Mutating a minibinder against a glycosyltransferase 2-like domain-containing protein

Target sequence: MARGDFVAILNSDDIYTLNRLDRLVAMQKETGAQCLFTDVVPISDSGAEFVVPAFGWNLWHQKNRNFYAQCGDLYTAFLKGNFMVTTSNLFMTAQAVQKVGKFCSLCYLHDYDFIFRMMLAFPGQVHYLQDEKLLYYRIHDGNTLGEAFPISVFA

Starting binder, 87 residues: DLVDELDDEIRQILEDLGFDDDDEGESAEDVYRLLRQFLRAAIRFMRRKKRDPKLEFDGPDLDQTPSEREKEAFNAVFRLAEDAVER

A model of the two together, with the target as the first chain:
């Protein structure tokens, strides 16, 4: 049975944009990256976008994105915080999933742990699609407790 | 490897902040492993900062997801990297 060339993850609380997977496949082919992620749009429980720049989450996200723009290096940028935000933002080759393995047991830091392990395993092969907002991230008290579903993607 | 040379210091930081393998919900070993990865990145940054002093960074600004104890651990490890490279 054929397995997908890529693996994406989708938490039950989050939503992909309609073009997310097509855009990530195209960018992966262009860059050869082993792992890709994008910018996100925070949304409420009802799906309304949090658009106010002075909203605390938006301030935090923008500060992280500014630090990446300043340093130009993901490994350095992740020192400031996990601006990948959610495991739903991961798009990976099957090879990368096999090499890096499982998420750890940490309730709130498992995605932060995972992206560091990914960057260590594949130096220079994690690609951030800066300014491309291809994921809606739902903010509520239980985000880290949501279910996650791997998605196989054929290219 | 400077991360390996500083391993005792990472373990001391965890001990000082009260991380314990008996803690429910959070594995001290998983926190330790993450802090080693973070230390590796921080050392690389500090070496880059020595070569490019225009690069500015005030330290970690983790969101509300980590506990205060976890935030303190990341700040302490970041300072550990700074001290080790500045020598």
């Amino acid at each position: 049975m054929a397995r997908g060339d890529f693996v994406a993850i989708l938490n039950s609380d989050d939503i992909y944009t309609l073009n997310r997977l097509d855009r990530l496949v195209a960018m992966q082919k262009e860059t050869g990256a082993q792992c890709l992620f994008t910018d996100v749009v925070p949304i409420s429980d009802s799906g309304a976008e949090f658009v106010v720049p002075a909203f605390g989450w938006n301030l935090w996200h923008q500060k992280n994105r500014n630090f990446y723009a300043q340093c130009g290096d993901l490994y350095t940028a992740f020192l400031k915080g996990n601006f990948m935000v959610t495991t739903s933002n991961l798009f990976m080759t099957a090879q990368a999933v096999q090499k890096v393995g499982k998420f750890c047991s940490l309730c709130y830091l498992h995605d932060y742990d995972f992206i560091f392990r990914m960057m260590l395993a594949f130096p220079g092969q994690v690609h951030y699609l800066q300014d491309e907002k291809l994921l809606y991230y739902r903010i509520h008290d239980g985000n880290t407790l949501g279910e996650a579903f791997p998605i196989s993607v054929f290219a | 490897d400077l991360v390996d040379e500083l391993d005792d210091e990472i373990r001391q930081i965890l001990e000082d902040l009260g991380f314990d393998d008996d803690d429910e919900g959070e594995s001290a070993e998983d926190v330790y492993r993450l802090l080693r990865q973070f230390l590796r990145a921080a050392i690389r940054f500090m070496r880059r900062k020595k070569r490019d002093p225009k690069l500015e960074f005030d330290g970690p600004d983790l969101d509300q997801t980590p506990s205060e104890r976890e935030k303190e651990a990341f700040n302490a490890v970041f300072r550990l990297a700074e001290d080790a490279v500045e020598r």

The site on this glycosyltransferase 2-like protein is a largely hydrophobic helical surface, including Phe67, Tyr75, Leu79, Tyr112 and Phe116, beside a loop carrying Leu106, Tyr108 and Leu109. Target Asp73 and Asp113 add negative charge. The binder meets it with its second helix, the following loop and its third helix.

All structures and binding changes here are computed predictions, not observations. Each trial mutates the parent, the best binder so far, and its mutations carry forward only where stated.

The first trial is Arg40Ala/Leu55Glu. Binder Arg40 touches target Leu120, and Leu55 rests against target Gln70 and Cys71. The pair appears highly detrimental to predicted binding. Neither new residue holds a contact, and the binder sits differently, perhaps because its loop loses a hydrophobic anchor.

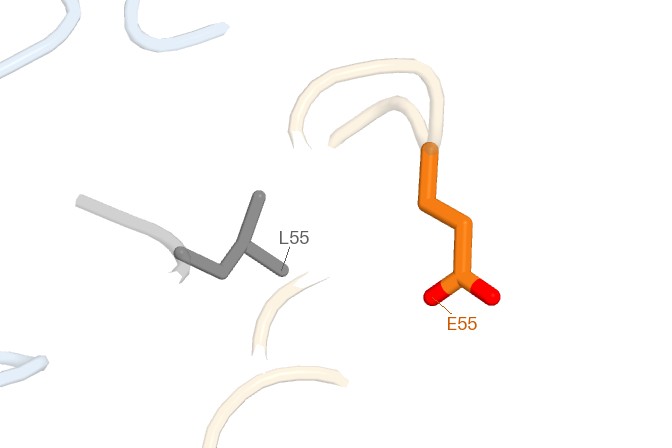
Leu55Glu, with the old binder overlaid on the new pose, the old side chain gray and the new orange; target residues, blue in close-ups, are too distant to draw. Throughout, dashed lines are the polar contacts of just the one model drawn; the description keeps to bonds found in a majority of the models.

Phe38Tyr/Glu56Val changes a ring lying on target Leu79 and a loop residue grazing target Phe67 and Gln70. When it is introduced, modelled binding improves, and this becomes the parent. Binder Tyr38 keeps target Leu79, hydrogen-bonds to its backbone and reaches target Phe116, while Val56 stays peripheral. The added contacts may help, but either mutation could be responsible.

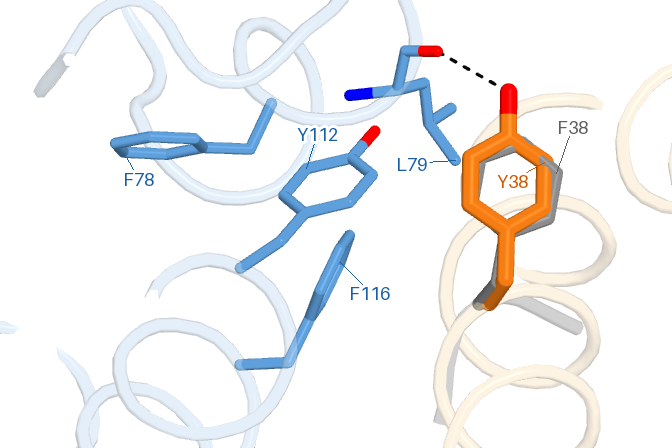
Phe38Tyr with target Phe78, Leu79, Tyr112 and Phe116.

Leu34Asp/Arg48Ile replaces a leucine against target Leu109, Tyr112 and Asp113, and an arginine hydrogen-bonded to the backbone of target Cys71. The predicted outcome is a greatly destabilized complex. Binder Asp34 loses target Leu109, Ile48 disengages, and binder Asp30 lets go of the target loop. Burying a carboxylate near an acidic residue is probably costly.

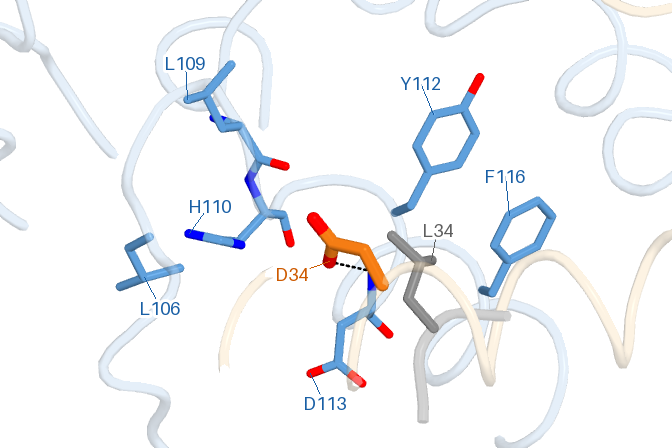
Leu34Asp with target Leu109, His110, Tyr112 and Asp113.

Tyr38Val/Arg40Gly/Leu62Met alters the tyrosine on target Leu79 and Phe116, a now marginal arginine, and a leucine on target Tyr112. The expected effect is much weaker binding. Methionine keeps the leucine's partner, but valine scarcely reaches the tyrosine's. Losing the ring and placing flexible glycine in a helix could both contribute.

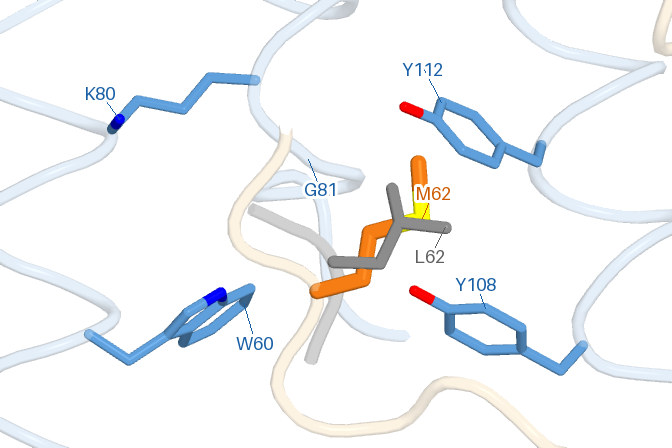
Leu62Met with target Trp60, Lys80, Tyr108 and Tyr112.

In Asp30Tyr/Arg48Glu/Glu70Ser, the old residues touch target Cys104 through Leu106, Cys71 and Leu109, respectively. The set appears to have little effect on computed binding. Binder Tyr30 finds target Cys107, Leu109 and Asp113, while the other two positions largely withdraw. Gains may offset losses, or the lost contacts may matter little.

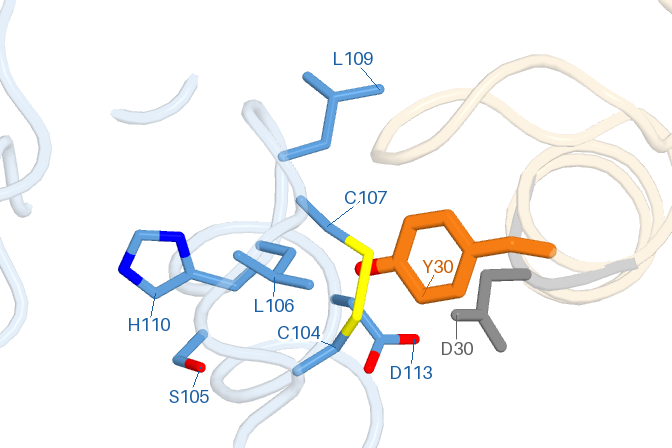
Asp30Tyr with target Cys104, Leu106, Cys107, Leu109 and Asp113.

Ser27Ala/Tyr38Phe removes two hydroxyls, from a serine skimming target Ser105 and Leu106 and from the tyrosine bonded to target Leu79. If it is made, the binder is predicted to bind about equally well. Binder Phe38 still covers target Leu79 and Phe116, suggesting that the ring matters more than the hydrogen bond.

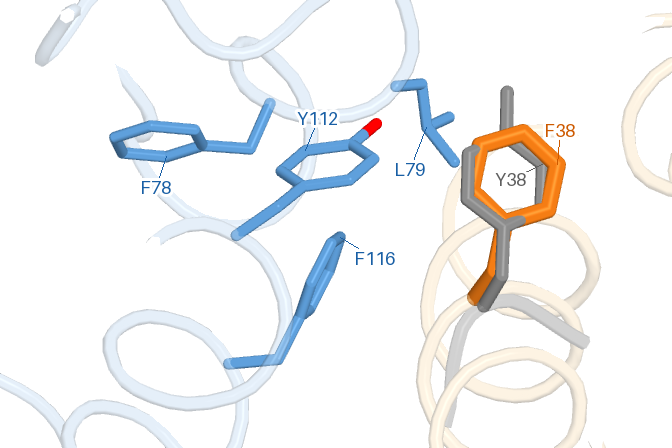
Tyr38Phe with target Phe78, Leu79, Tyr112 and Phe116.

Glu26Asp/Gln37Ile/Ser67Pro changes a glutamate on target Leu106, a glutamine on target Phe116 and Leu120, and a serine without a steady partner. It appears beneficial to predicted binding and is carried forward. Binder Asp26 adds a hydrogen bond to the backbone of target Cys107, Ile37 offers the glutamine's partners a nonpolar surface, and Pro67 meets target Tyr108. Any of these could supply the gain.

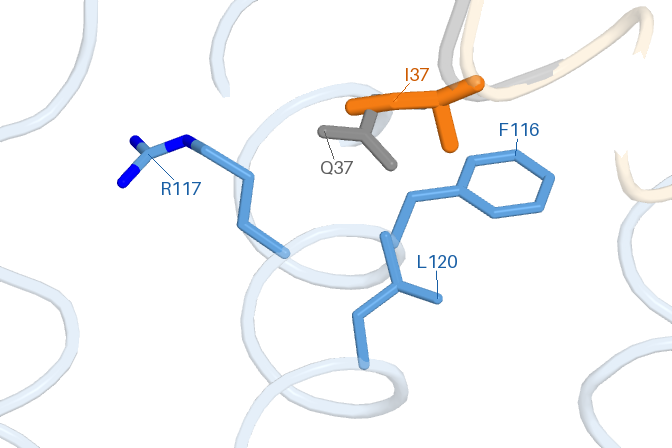
Gln37Ile with target Phe116, Arg117 and Leu120.

Val31Leu/Ile37Leu varies a valine just reaching target Leu106 and the isoleucine on target Phe116 and Leu120. With both introduced, modelled binding is essentially unchanged. Binder Leu37 keeps the same partners, and contacts elsewhere come and go, so either aliphatic shape seems acceptable.

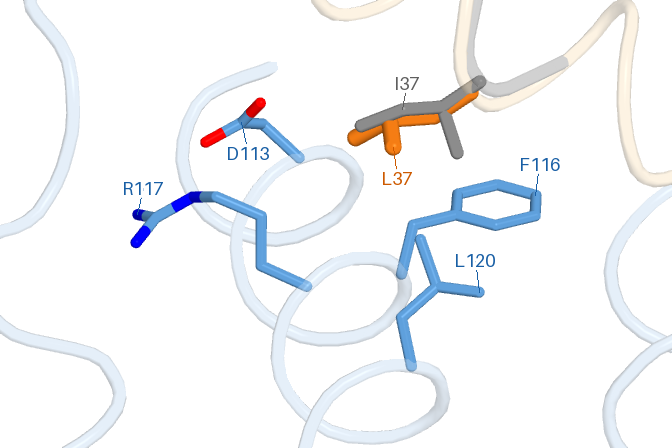
Ile37Leu with target Asp113, Phe116, Arg117 and Leu120.

Leu62Lys/Asp63Val replaces loop residues lying against target Tyr112 and Trp60, respectively. The computed outcome is a less stable complex. Both contacts disappear, as does the backbone hydrogen bond from binder Asp61 to target Trp60. Lysine probably favors water over the aromatic surface, though valine may also unsettle the loop.

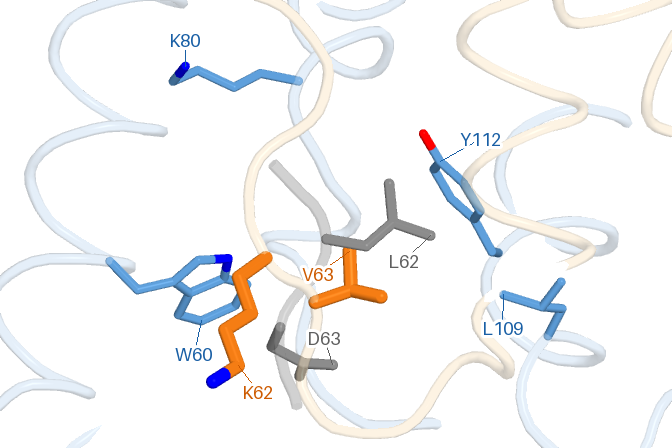
Leu62Lys/Asp63Val with target Trp60, Lys80, Leu109 and Tyr112.

In Leu34Asp/Glu70His, both old residues touch target Leu109, and the leucine also meets target Asp113. Binding is expected to become far weaker. Binder His70 retains its contact and adds target Tyr108, whereas Asp34 leaves target Leu109 and sits near the like charge of Asp113. Repulsion and lost hydrophobic packing are plausible causes.

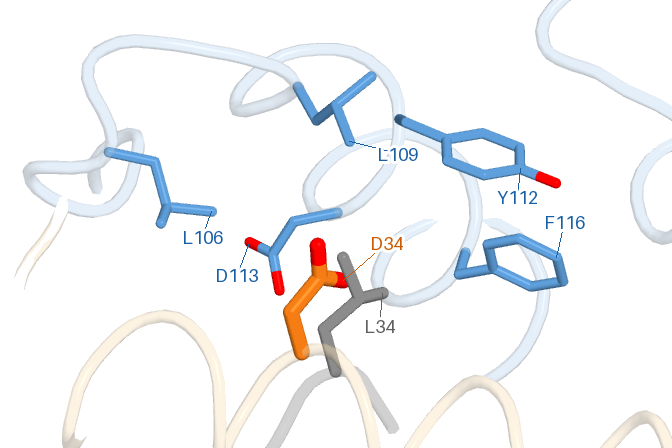
Leu34Asp with target Leu106, Leu109 and Asp113.

Asp30Trp/Arg44Leu replaces an aspartate contacting target Cys104 through Leu106 and an arginine that touches target Tyr75 and salt-bridges to Asp73. It appears to make little difference to predicted binding. Tryptophan preserves the packing without the hydrogen bond to target Ser105, and the salt bridge is gone. Neither polar interaction seems essential.

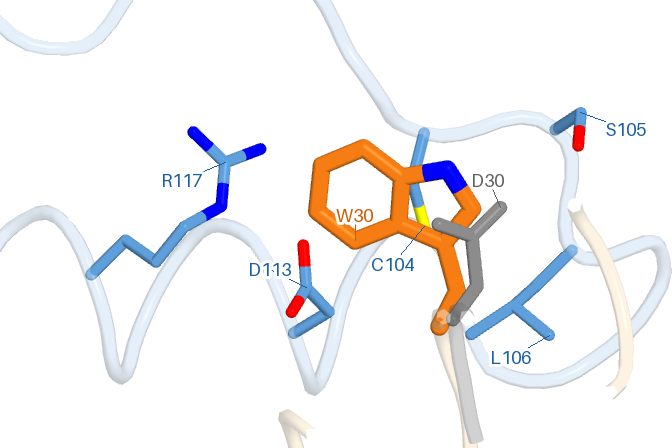
Asp30Trp with target Cys104, Ser105 and Leu106.

Leu55Thr/Phe57Tyr/Pro67Gln alters three loop contacts: leucine with target Gln70 and Cys71, phenylalanine with target Phe67, Leu79 and Lys80, and proline with target Tyr108. With these mutations, the binder is predicted to bind worse. Binder Thr55 and Gln67 disengage, and Tyr57 shifts to target Gly81 and Tyr112. The more polar loop may fit this surface less well.

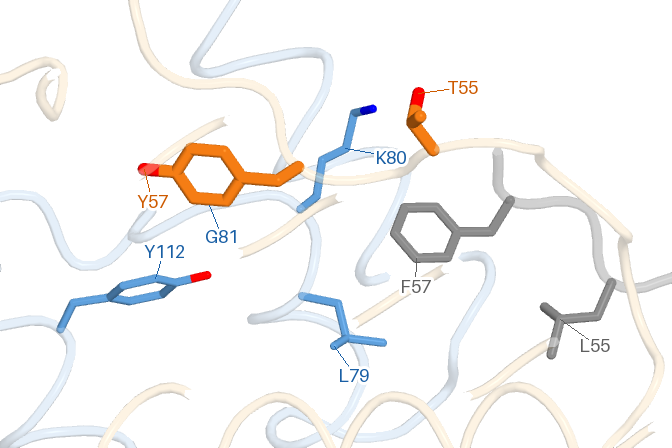
Phe57Tyr and Leu55Thr, with the old binder overlaid on the new pose, and target Leu79, Lys80, Gly81 and Tyr112.

Val31Leu/Arg44Ser/Phe57Leu/Gln64Pro changes the valine near target Leu106, the arginine on target Asp73 and Tyr75, the phenylalanine on target Phe67, Leu79 and Lys80, and an unengaged glutamine. It appears beneficial to modelled binding and gives the new parent. Binder Leu31 settles on target Leu106, Leu57 keeps all three of the ring's partners, and Ser44 holds none. Binder Pro64 hardly touches the target but may stiffen the loop. No single mutation can be credited.

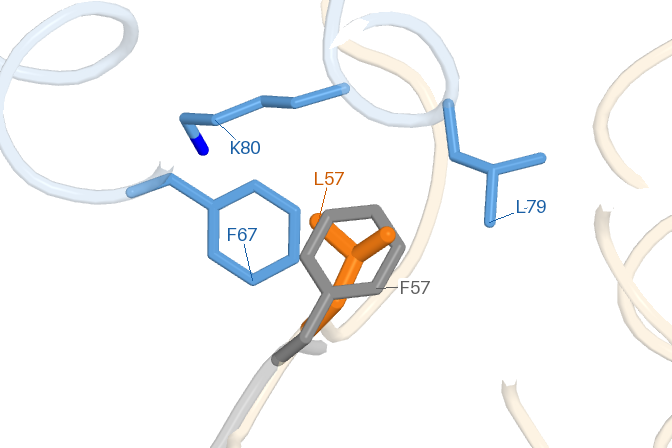
Phe57Leu with target Phe67, Leu79 and Lys80.

Next is Asp30Glu/Ala42Glu/Arg48Glu/Asp61Glu. Binder Asp30 holds target Cys104 through Leu106, Ala42 grazes target Leu79, Arg48 engages target Cys71, Asp73 and Thr76, and Asp61 hydrogen-bonds to target Trp60 and Lys80. When the glutamates are introduced, predicted binding weakens sharply. Binder Glu30 and Glu61 keep their hydrogen bonds, but Glu48 detaches, and binder Tyr38 and Ala41 lose theirs. Added negative charge may displace the helix near target Asp73.

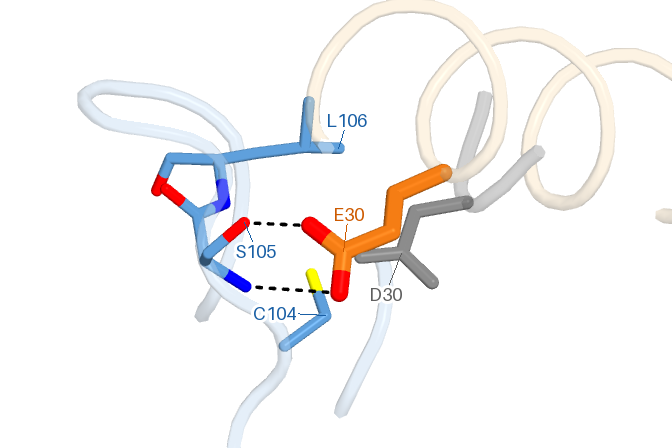
Asp30Glu with target Cys104, Ser105 and Leu106.

Leu34Glu/Phe45Leu replaces the leucine on target Leu109 and Asp113 and a ring spanning target Phe67, Thr76 and Leu79. The modelled outcome is a much less stable complex. Binder Glu34 keeps both neighbors, while Leu45 retains only target Leu79. A poorly placed charge and reduced packing may share the blame.

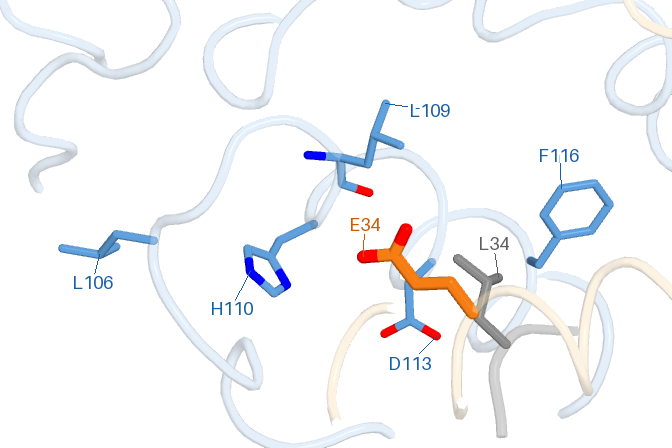
Leu34Glu with target Leu106, Leu109, Asp113 and Phe116.

Ala41Glu/Phe45Met/Arg48Trp changes an alanine tucked against target Tyr75 and Leu79, the ring on target Phe67, Thr76 and Leu79, and the arginine on target Cys71, Asp73 and Thr76. The expected effect is weaker binding. Binder Glu41 loses target Leu79, Met45 loses target Phe67, and Trp48 finds no lasting partner. Glutamate may be too large and polar for the alanine's niche.

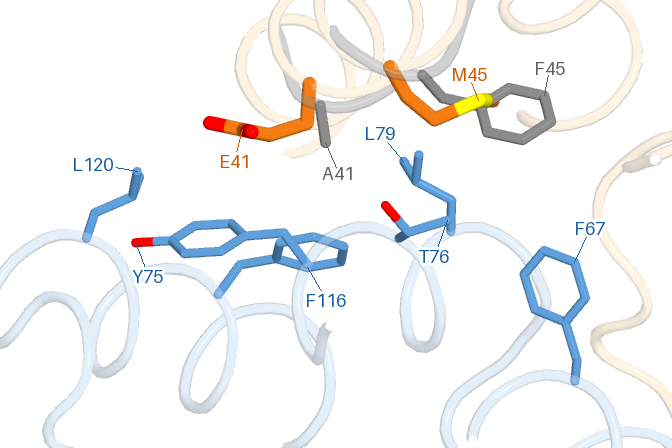
Ala41Glu and Phe45Met with target Phe67, Tyr75, Thr76 and Leu79.

In Leu31His/Leu34Gln/Tyr38Phe/Leu55Met, the old residues touch, in order, target Leu106; Leu109 and Asp113; Leu79 and Phe116; and Gln70 and Cys71. The set appears to impair predicted binding. Binder Gln34 trades packing against target Leu109 for a hydrogen bond to its backbone, and Met55 loses target Gln70. Since Phe38 is tolerated in an earlier binder, the lost leucines are the likelier cause.

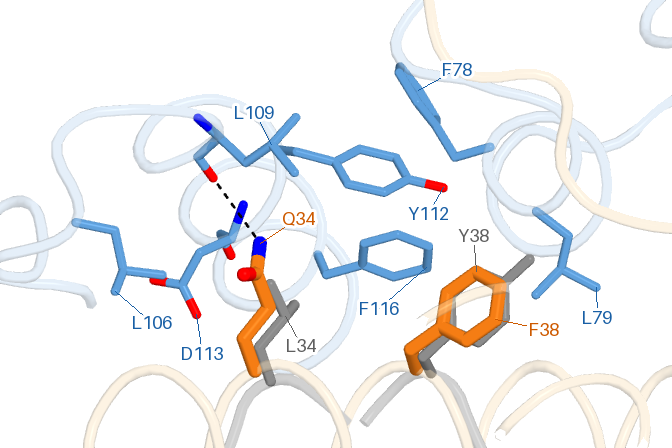
Leu34Gln and Tyr38Phe with target Leu79, Leu109, Asp113 and Phe116.

The best design is the parent produced by Val31Leu/Arg44Ser/Phe57Leu/Gln64Pro, which also carries Phe38Tyr/Glu56Val and Glu26Asp/Gln37Ile/Ser67Pro. It is predicted to bind far better than the start, with a confidently modelled interface.

Final binder: DLVDELDDEIRQILEDLGFDDDDEGDSAEDLYRLLRIYLRAAISFMRRKKRDPKLVLDGPDLDPTPPEREKEAFNAVFRLAEDAVER

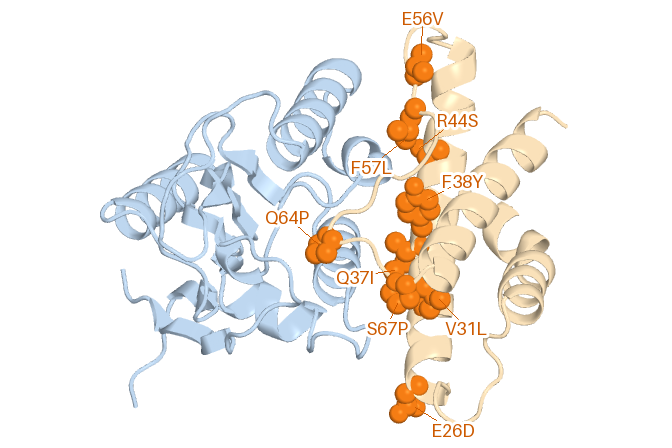
The final complex, with the target pale blue, the binder pale orange and side chains that differ from the start as orange spheres.

For this target, the predictions favor a hydrophobic face on the binder's second helix: leucine at 34 against target Leu109, isoleucine or leucine at 37 against target Phe116 and Leu120, and aromatic rings at 38 and 45 with a small alanine at 41 around target Leu79. In the binder's loop they favor leucines at 55, 57 and 62, backbone hydrogen bonds from 61, and possibly prolines at 64 and 67. Binder positions 30 and 44 seem more permissive.

The clearest thing to avoid is an acidic or polar residue at binder position 34, beside target Asp113. The predictions also disfavor combinations that remove the rings at 38 or 45, crowd glutamates into positions 41 to 48, or make the loop's hydrophobic contacts polar. Because every trial combines mutations, each of these preferences remains an inference.